# A nanobody against an archaeal ferredoxin

A loop proline was the most distinctive residue of this site on an archaeal ferredoxin, offering a rigid, nonpolar ring for packing and a backbone carbonyl for hydrogen bonding. All structures and binding effects described here were predicted by computation, and none was measured in a laboratory.

Target sequence: MADENQITQTVNEQSQQSSKKYKIEHDRPNCIGCAACAAVAPDFWTMHEDGKSDIVGCKTRDDEWEELDIEEKNYQVNKEAADSCPVNVIHITNKETGEKII

Starting nanobody: EVQLVESGGGLVQPGGSLTLSCAASGSTFPINWMAWYRQAPGKKRELVAGINIYGRTIYMDSVKGRFTISRDNAKNSVYLQMNSLRAEDTAVYYCAAIVRYYGGRYKMYWGQGTLVTVSS

Folding the sequences together gives this model.
């Protein structure tokens, strides 16, 4: 019973992780609040009341950077958001290859 | 200090057109990003359109196909051509600019705003 639950949970996590090929990182401390990312990709980026943007559904690290793993279908719109950032605080890594795309 | 001066706001009928202009002065550095924001009464300020130093543009969805942003790097100026204006475009429009300084530091500057009223 416990082994079956643990095995099932592990398989689900690996399957979900393998479908999320890219990692977005947001250097939020250096965000200046231009809102370009939220305008380009409103489903993924929102403006917080402190004037900076947030990744919707992100995990916040101890250094206040935000991160989110995304599926390939959501890569292009977030690449546009990252490209739009005039201060270059949005980064995307291909998790399968380790390549830092931006 | 960088200063931004907007002009071109006014009263216009629905379906009409306006051109907003903004000139930046006081910068010895190239202006990395210029943009127009707007704020309607009781609403948060929102980005309308932006343009980087290479001429790449972004637009909010509700203005795509109606508004065109452009810039003249020699004059440090940005323009917003607004066509097919609607009542919901009524707002104070603000020019903004981002300057990149040595060491990778950025600073954002704001104009005073120019009112656009779309009313029949």

Numbering is sequential along each chain and follows no antibody convention.

In the starting model, the target's Pro86 accepted a backbone hydrogen bond from the binder's Asn32 and lay against its Trp33 (both CDR1) and Ile98 (CDR3). The binder's framework contributed too: Tyr37 rested on target Cys34 and hydrogen-bonded to its backbone, while Leu47 covered target Ala35 and Ala36. Each mutant was built on and compared with the running best, initially this design.

## The helical patch and the proline loop

I58S, in CDR2, made predicted affinity far lower. The binder's Ile58 had packed against the target's helical Ala36 and Val40, whereas the serine mutant had no reliable binding pose. A small, polar side chain probably could not cover this nonpolar patch.

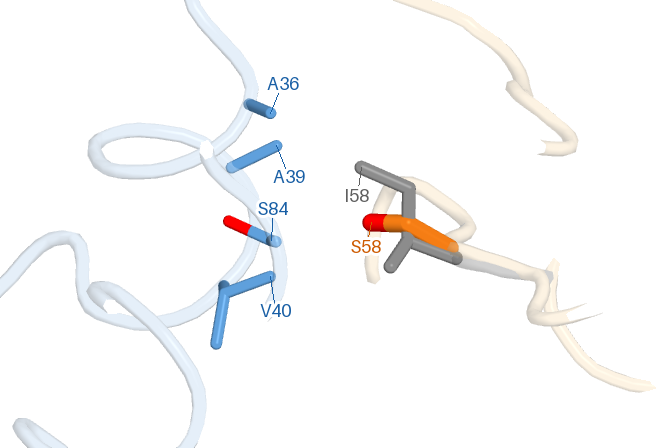
I58S overlaid on the earlier pose, with the old side chain gray, the new one orange, and target Ala36, Ala39, Val40 and Ser84 blue. Here and below, any dashes link polar atoms that lie close in one sampled model; a bond that most other predictions lack is treated as absent in the text.

N32Y/I98K/Y106F came out far behind in the prediction. On the binder, Asn32 had bonded to target Pro86, Ile98 had touched target Ile32 and Pro86, and CDR3's Tyr106 had met target Val87. The mutant could not be placed with confidence. Burying lysine's charge was one plausible cost, but no single mutation could be blamed.

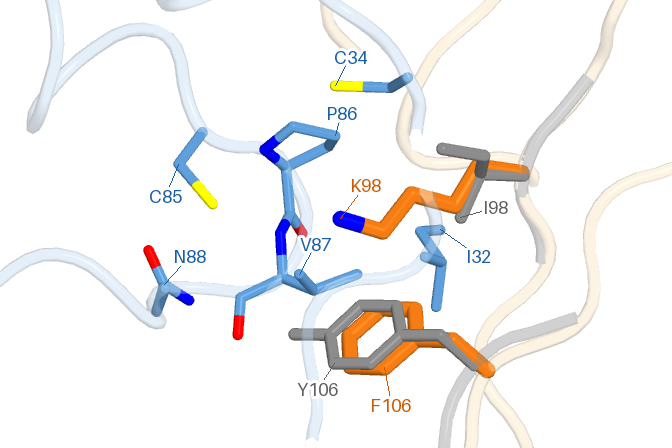
I98K/Y106F overlaid on the earlier pose, near target Ile32, Pro86, Val87 and Asn88.

With Y106T, predicted affinity was much lower. The binder's tyrosine had leaned on target Val87, and no dependable pose emerged without it. Threonine kept a hydroxyl but probably lacked the ring's reach and broad face.

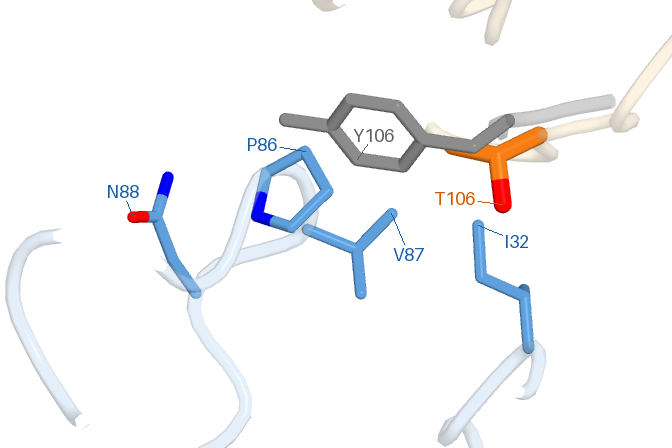
Y106T beside target Ile32, Pro86, Val87 and Asn88.

W33F fell far behind in the prediction. The binder's Trp33 had bridged target Ala36 and Pro86, linking helix and loop, and phenylalanine left the pose uncertain. Aromatic character alone seemed insufficient, perhaps because the span called for tryptophan's larger double ring.

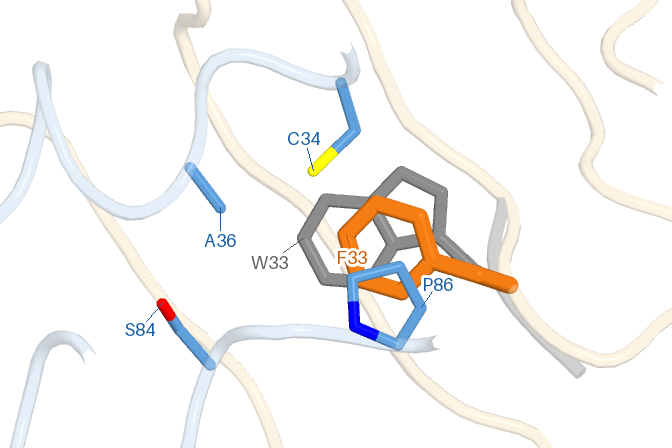
W33F with target Cys34, Ala36, Ser84 and Pro86.

## CDR3 near the target's Ile32

M108G, in CDR3, gave far lower predicted affinity. The binder's Met108 had only grazed target Ile32 and Cys34, yet the glycine mutant had no convincing pose. Such light contacts did not explain so large a loss, though glycine may also have loosened the backbone.

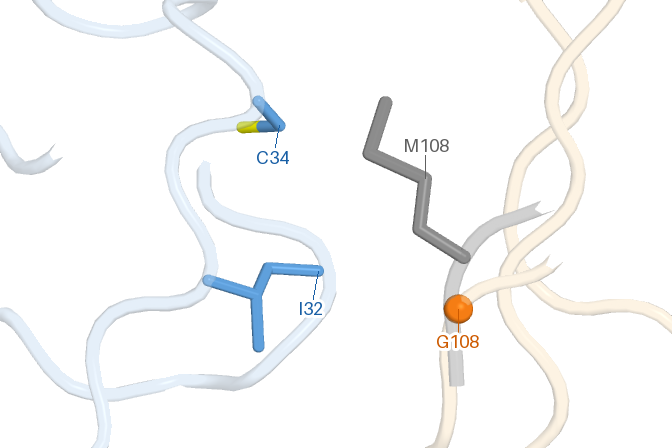
M108G near target Ile32 and Cys34.

K107E came out ahead in the prediction and became the running best. The binder's Lys107 had made no lasting target contact, and Glu107 merely brushed target Ile32. Reversing the charge may have suited this acidic target, or subtly repositioned CDR3. In the new model, the neighbouring Met108 packed more fully against target Ile32.

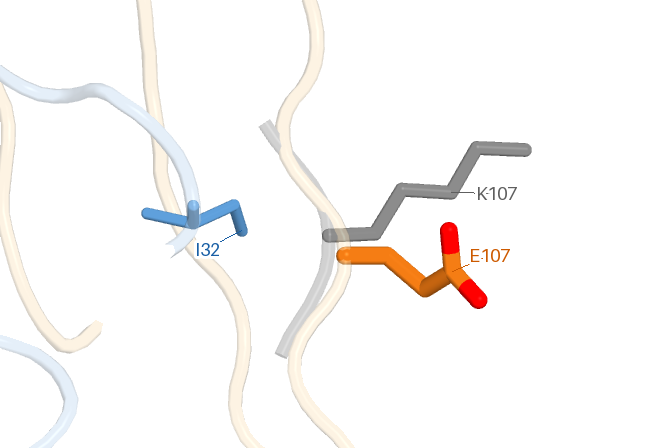
K107E next to target Ile32.

Predicted affinity was far lower for I58L/E107Y/M108W. The binder's Ile58 had covered target Ala36 and Val40, while its Glu107 and Met108 had lain by target Ile32. No trustworthy pose remained. Leucine's different branching, the added aromatic bulk or the lost charge could each have contributed.

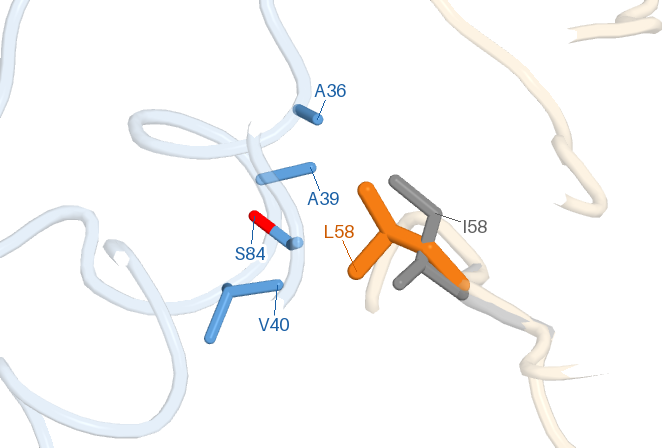
I58L from the triple mutant, overlaid on the earlier pose near target Ala36, Ala39, Val40 and Ser84.

## The rim and surrounding loops

T28I/T57A/Y102G, with one mutation in each CDR, had higher predicted affinity and was carried forward alongside K107E. None of these binder positions touched the target consistently before or after, so the contacts offered no explanation. An effect on loop shape was possible, but the credit could not be divided among the three.

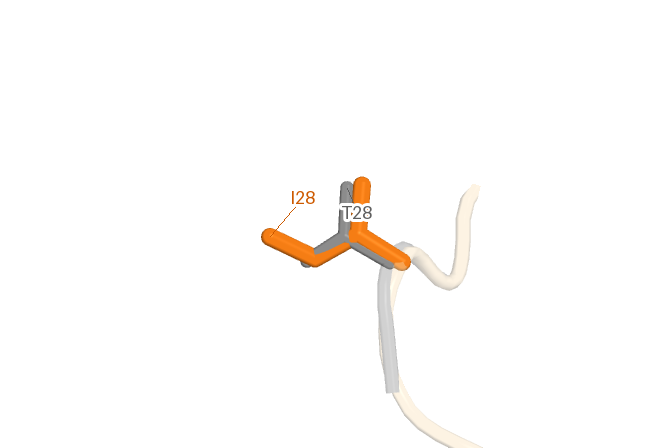
T28I, with no target residue close enough to draw.

R56H, in CDR2, came out behind in the prediction. The binder's Arg56 had skimmed target Glu80, Asp83 and Ser84, whereas histidine held no steady contact. Being shorter and mostly neutral, it probably gave up a loose attraction to the two carboxylates.

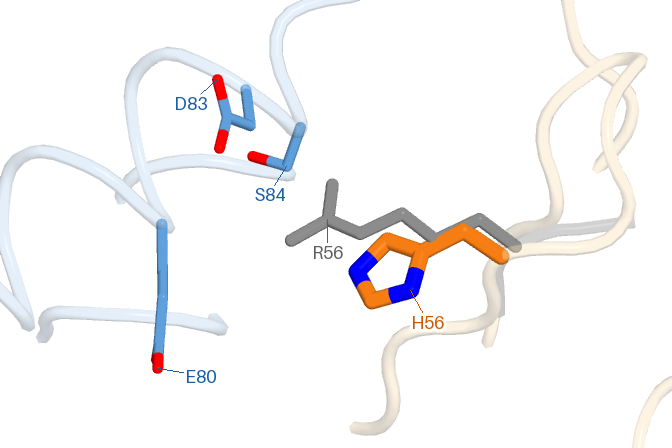
R56H with target Glu80, Asp83 and Ser84.

For R100E, in CDR3, predicted affinity was higher, and the mutation joined the running best. Neither Arg100 nor Glu100 on the binder kept in contact with the target. As with K107E, less positive charge may have helped at a distance, although an acidic target would not obviously favor that. An effect on the loop itself was also possible, and the contacts could not decide the matter.

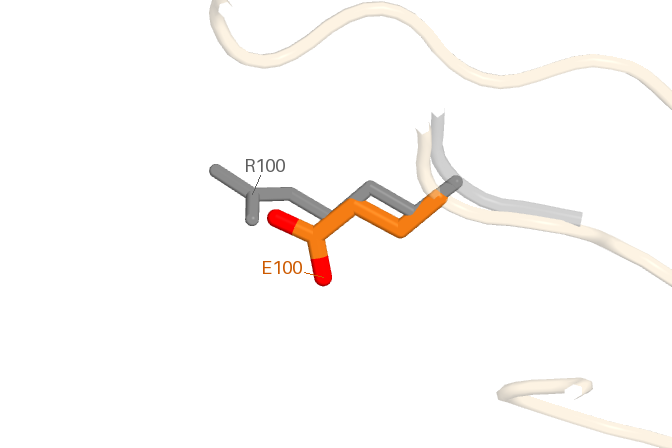
R100E, with no target residue near enough to show.

## Side-chain shape in the nonpolar centre

Y106I put the mutant far behind in the prediction. In the running best, the binder's Tyr106 both packed against target Val87 and hydrogen-bonded to target Asn88. Isoleucine yielded no reliable pose. Together with Y106T, this suggested that a short, branched side chain, polar or not, could not stand in for the long phenol.

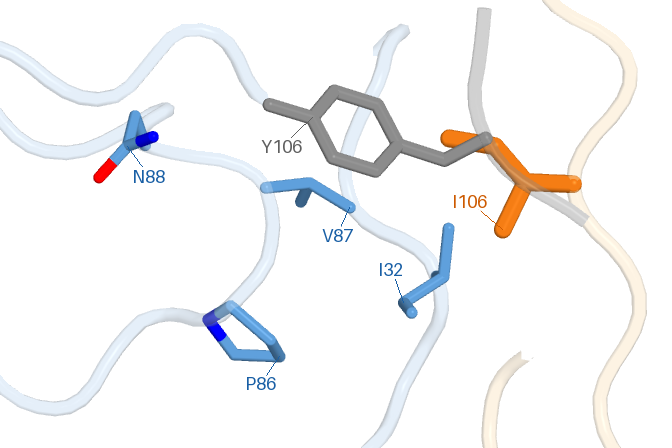
Y106I beside target Ile32, Pro86, Val87 and Asn88.

I58V left predicted affinity about the same, and the running best retained isoleucine. The binder's Val58 met target Ala36 and Val40 just as Ile58 had. Unlike serine, valine preserved a nonpolar, beta-branched shape, which apparently mattered more than isoleucine's extra carbon.

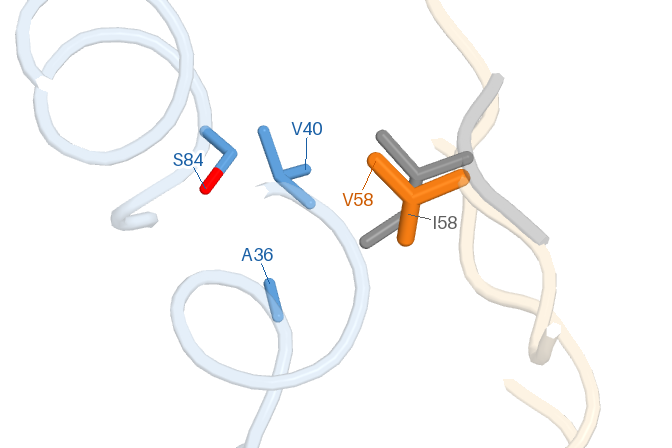
I58V with target Ala36, Val40 and Ser84.

M108Q lowered predicted affinity. The binder's Gln108 still lay against target Ile32, as methionine had. The two side chains have similar reach, so the likely cost was setting a polar amide against a hydrocarbon surface.

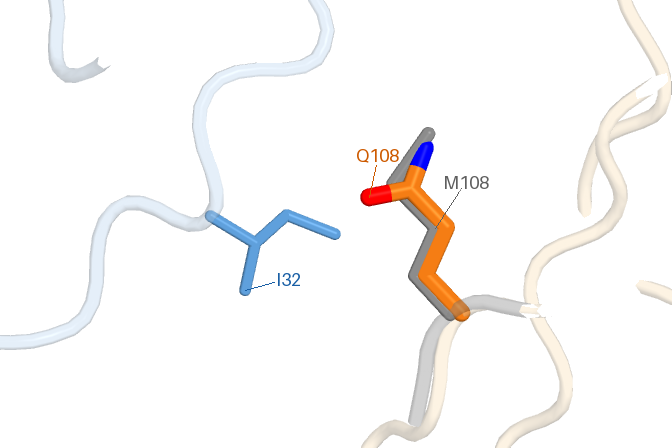
M108Q next to target Ile32.

I98Y came out far behind in the prediction. The binder's Ile98 had fitted against target Ile32 and Pro86, but the tyrosine mutant could not be positioned reliably. Its larger, rigid ring probably crowded the space between these loop residues.

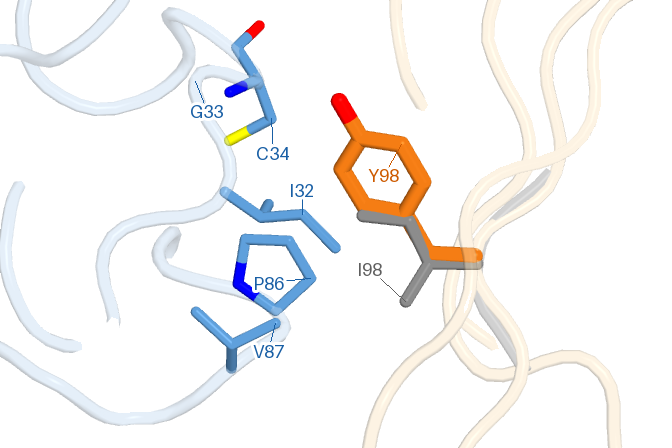
I98Y overlaid on the earlier pose, near target Ile32, Cys34, Pro86 and Val87.

With M108V, predicted affinity was far lower. The binder's Val108 kept methionine's contact with target Ile32, so a lost partner did not explain the drop. Taken with glycine and glutamine, valine suggested that this position favored length, flexibility and nonpolar character together.

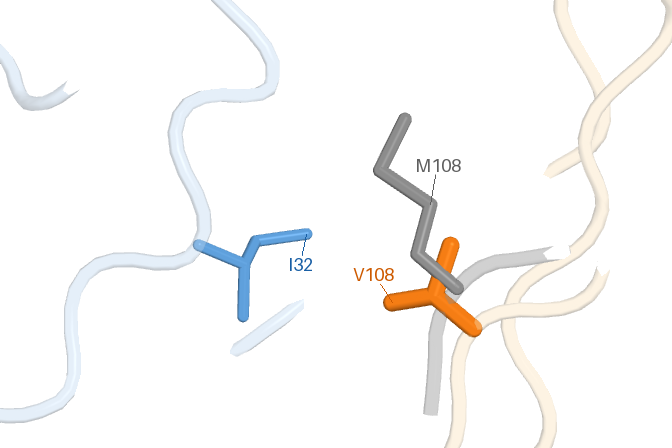
M108V next to target Ile32.

W33I landed far behind in the prediction. The binder's Trp33 had spanned target Ala36 and Pro86, and with isoleucine the pose was unresolved. As with phenylalanine, a smaller hydrophobic side chain seemed unable to replace the broad indole.

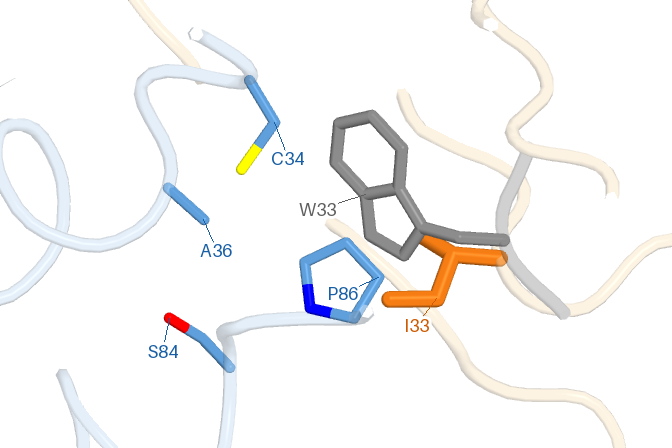
W33I with target Cys34, Ala36, Ser84 and Pro86.

## The whole interface

The best design overall was T28I/T57A/R100E/Y102G/K107E. Its predicted affinity was far higher than that of the start, and its interface was modelled with confidence.

Final nanobody: EVQLVESGGGLVQPGGSLTLSCAASGSIFPINWMAWYRQAPGKKRELVAGINIYGRAIYMDSVKGRFTISRDNAKNSVYLQMNSLRAEDTAVYYCAAIVEYGGGRYEMYWGQGTLVTVSS

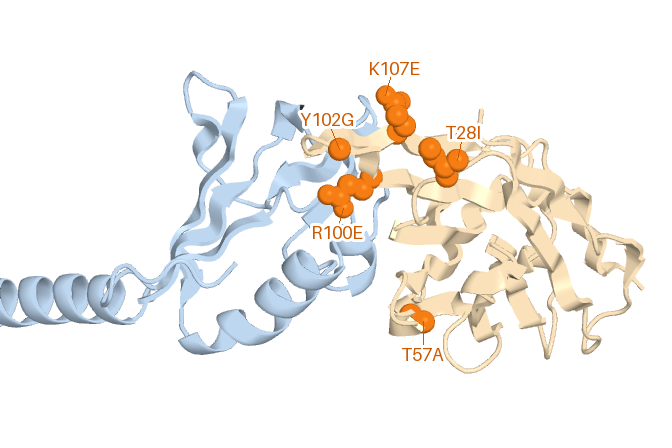
The final complex, with the target pale blue, the binder pale orange, and side chains that differ from the start as orange spheres.

The predictions favored a closely fitted, largely nonpolar centre. On the binder, this meant a broad Trp33 across target Ala36 and Pro86, a compact Ile98 against target Ile32 and Pro86, Tyr106 reaching target Val87 and Asn88, and a flexible Met108 on target Ile32. Binder position 58 accepted isoleucine or valine over target Ala36 and Val40. The binder's Asn32 and Tyr37 supplied hydrogen bonds to the target backbone and Leu47 added packing, though none of these was varied alone.

Around that centre, the predictions favored keeping the binder's Arg56 near the target's acidic residues, placing glutamate at positions 100 and 107, and taking Ile28, Ala57 and Gly102 as a set. The binder changes they disfavored were smaller side chains at 33, short branched ones at 106, a small polar one at 58, a bulky ring at 98, and shorter or more polar replacements at 108.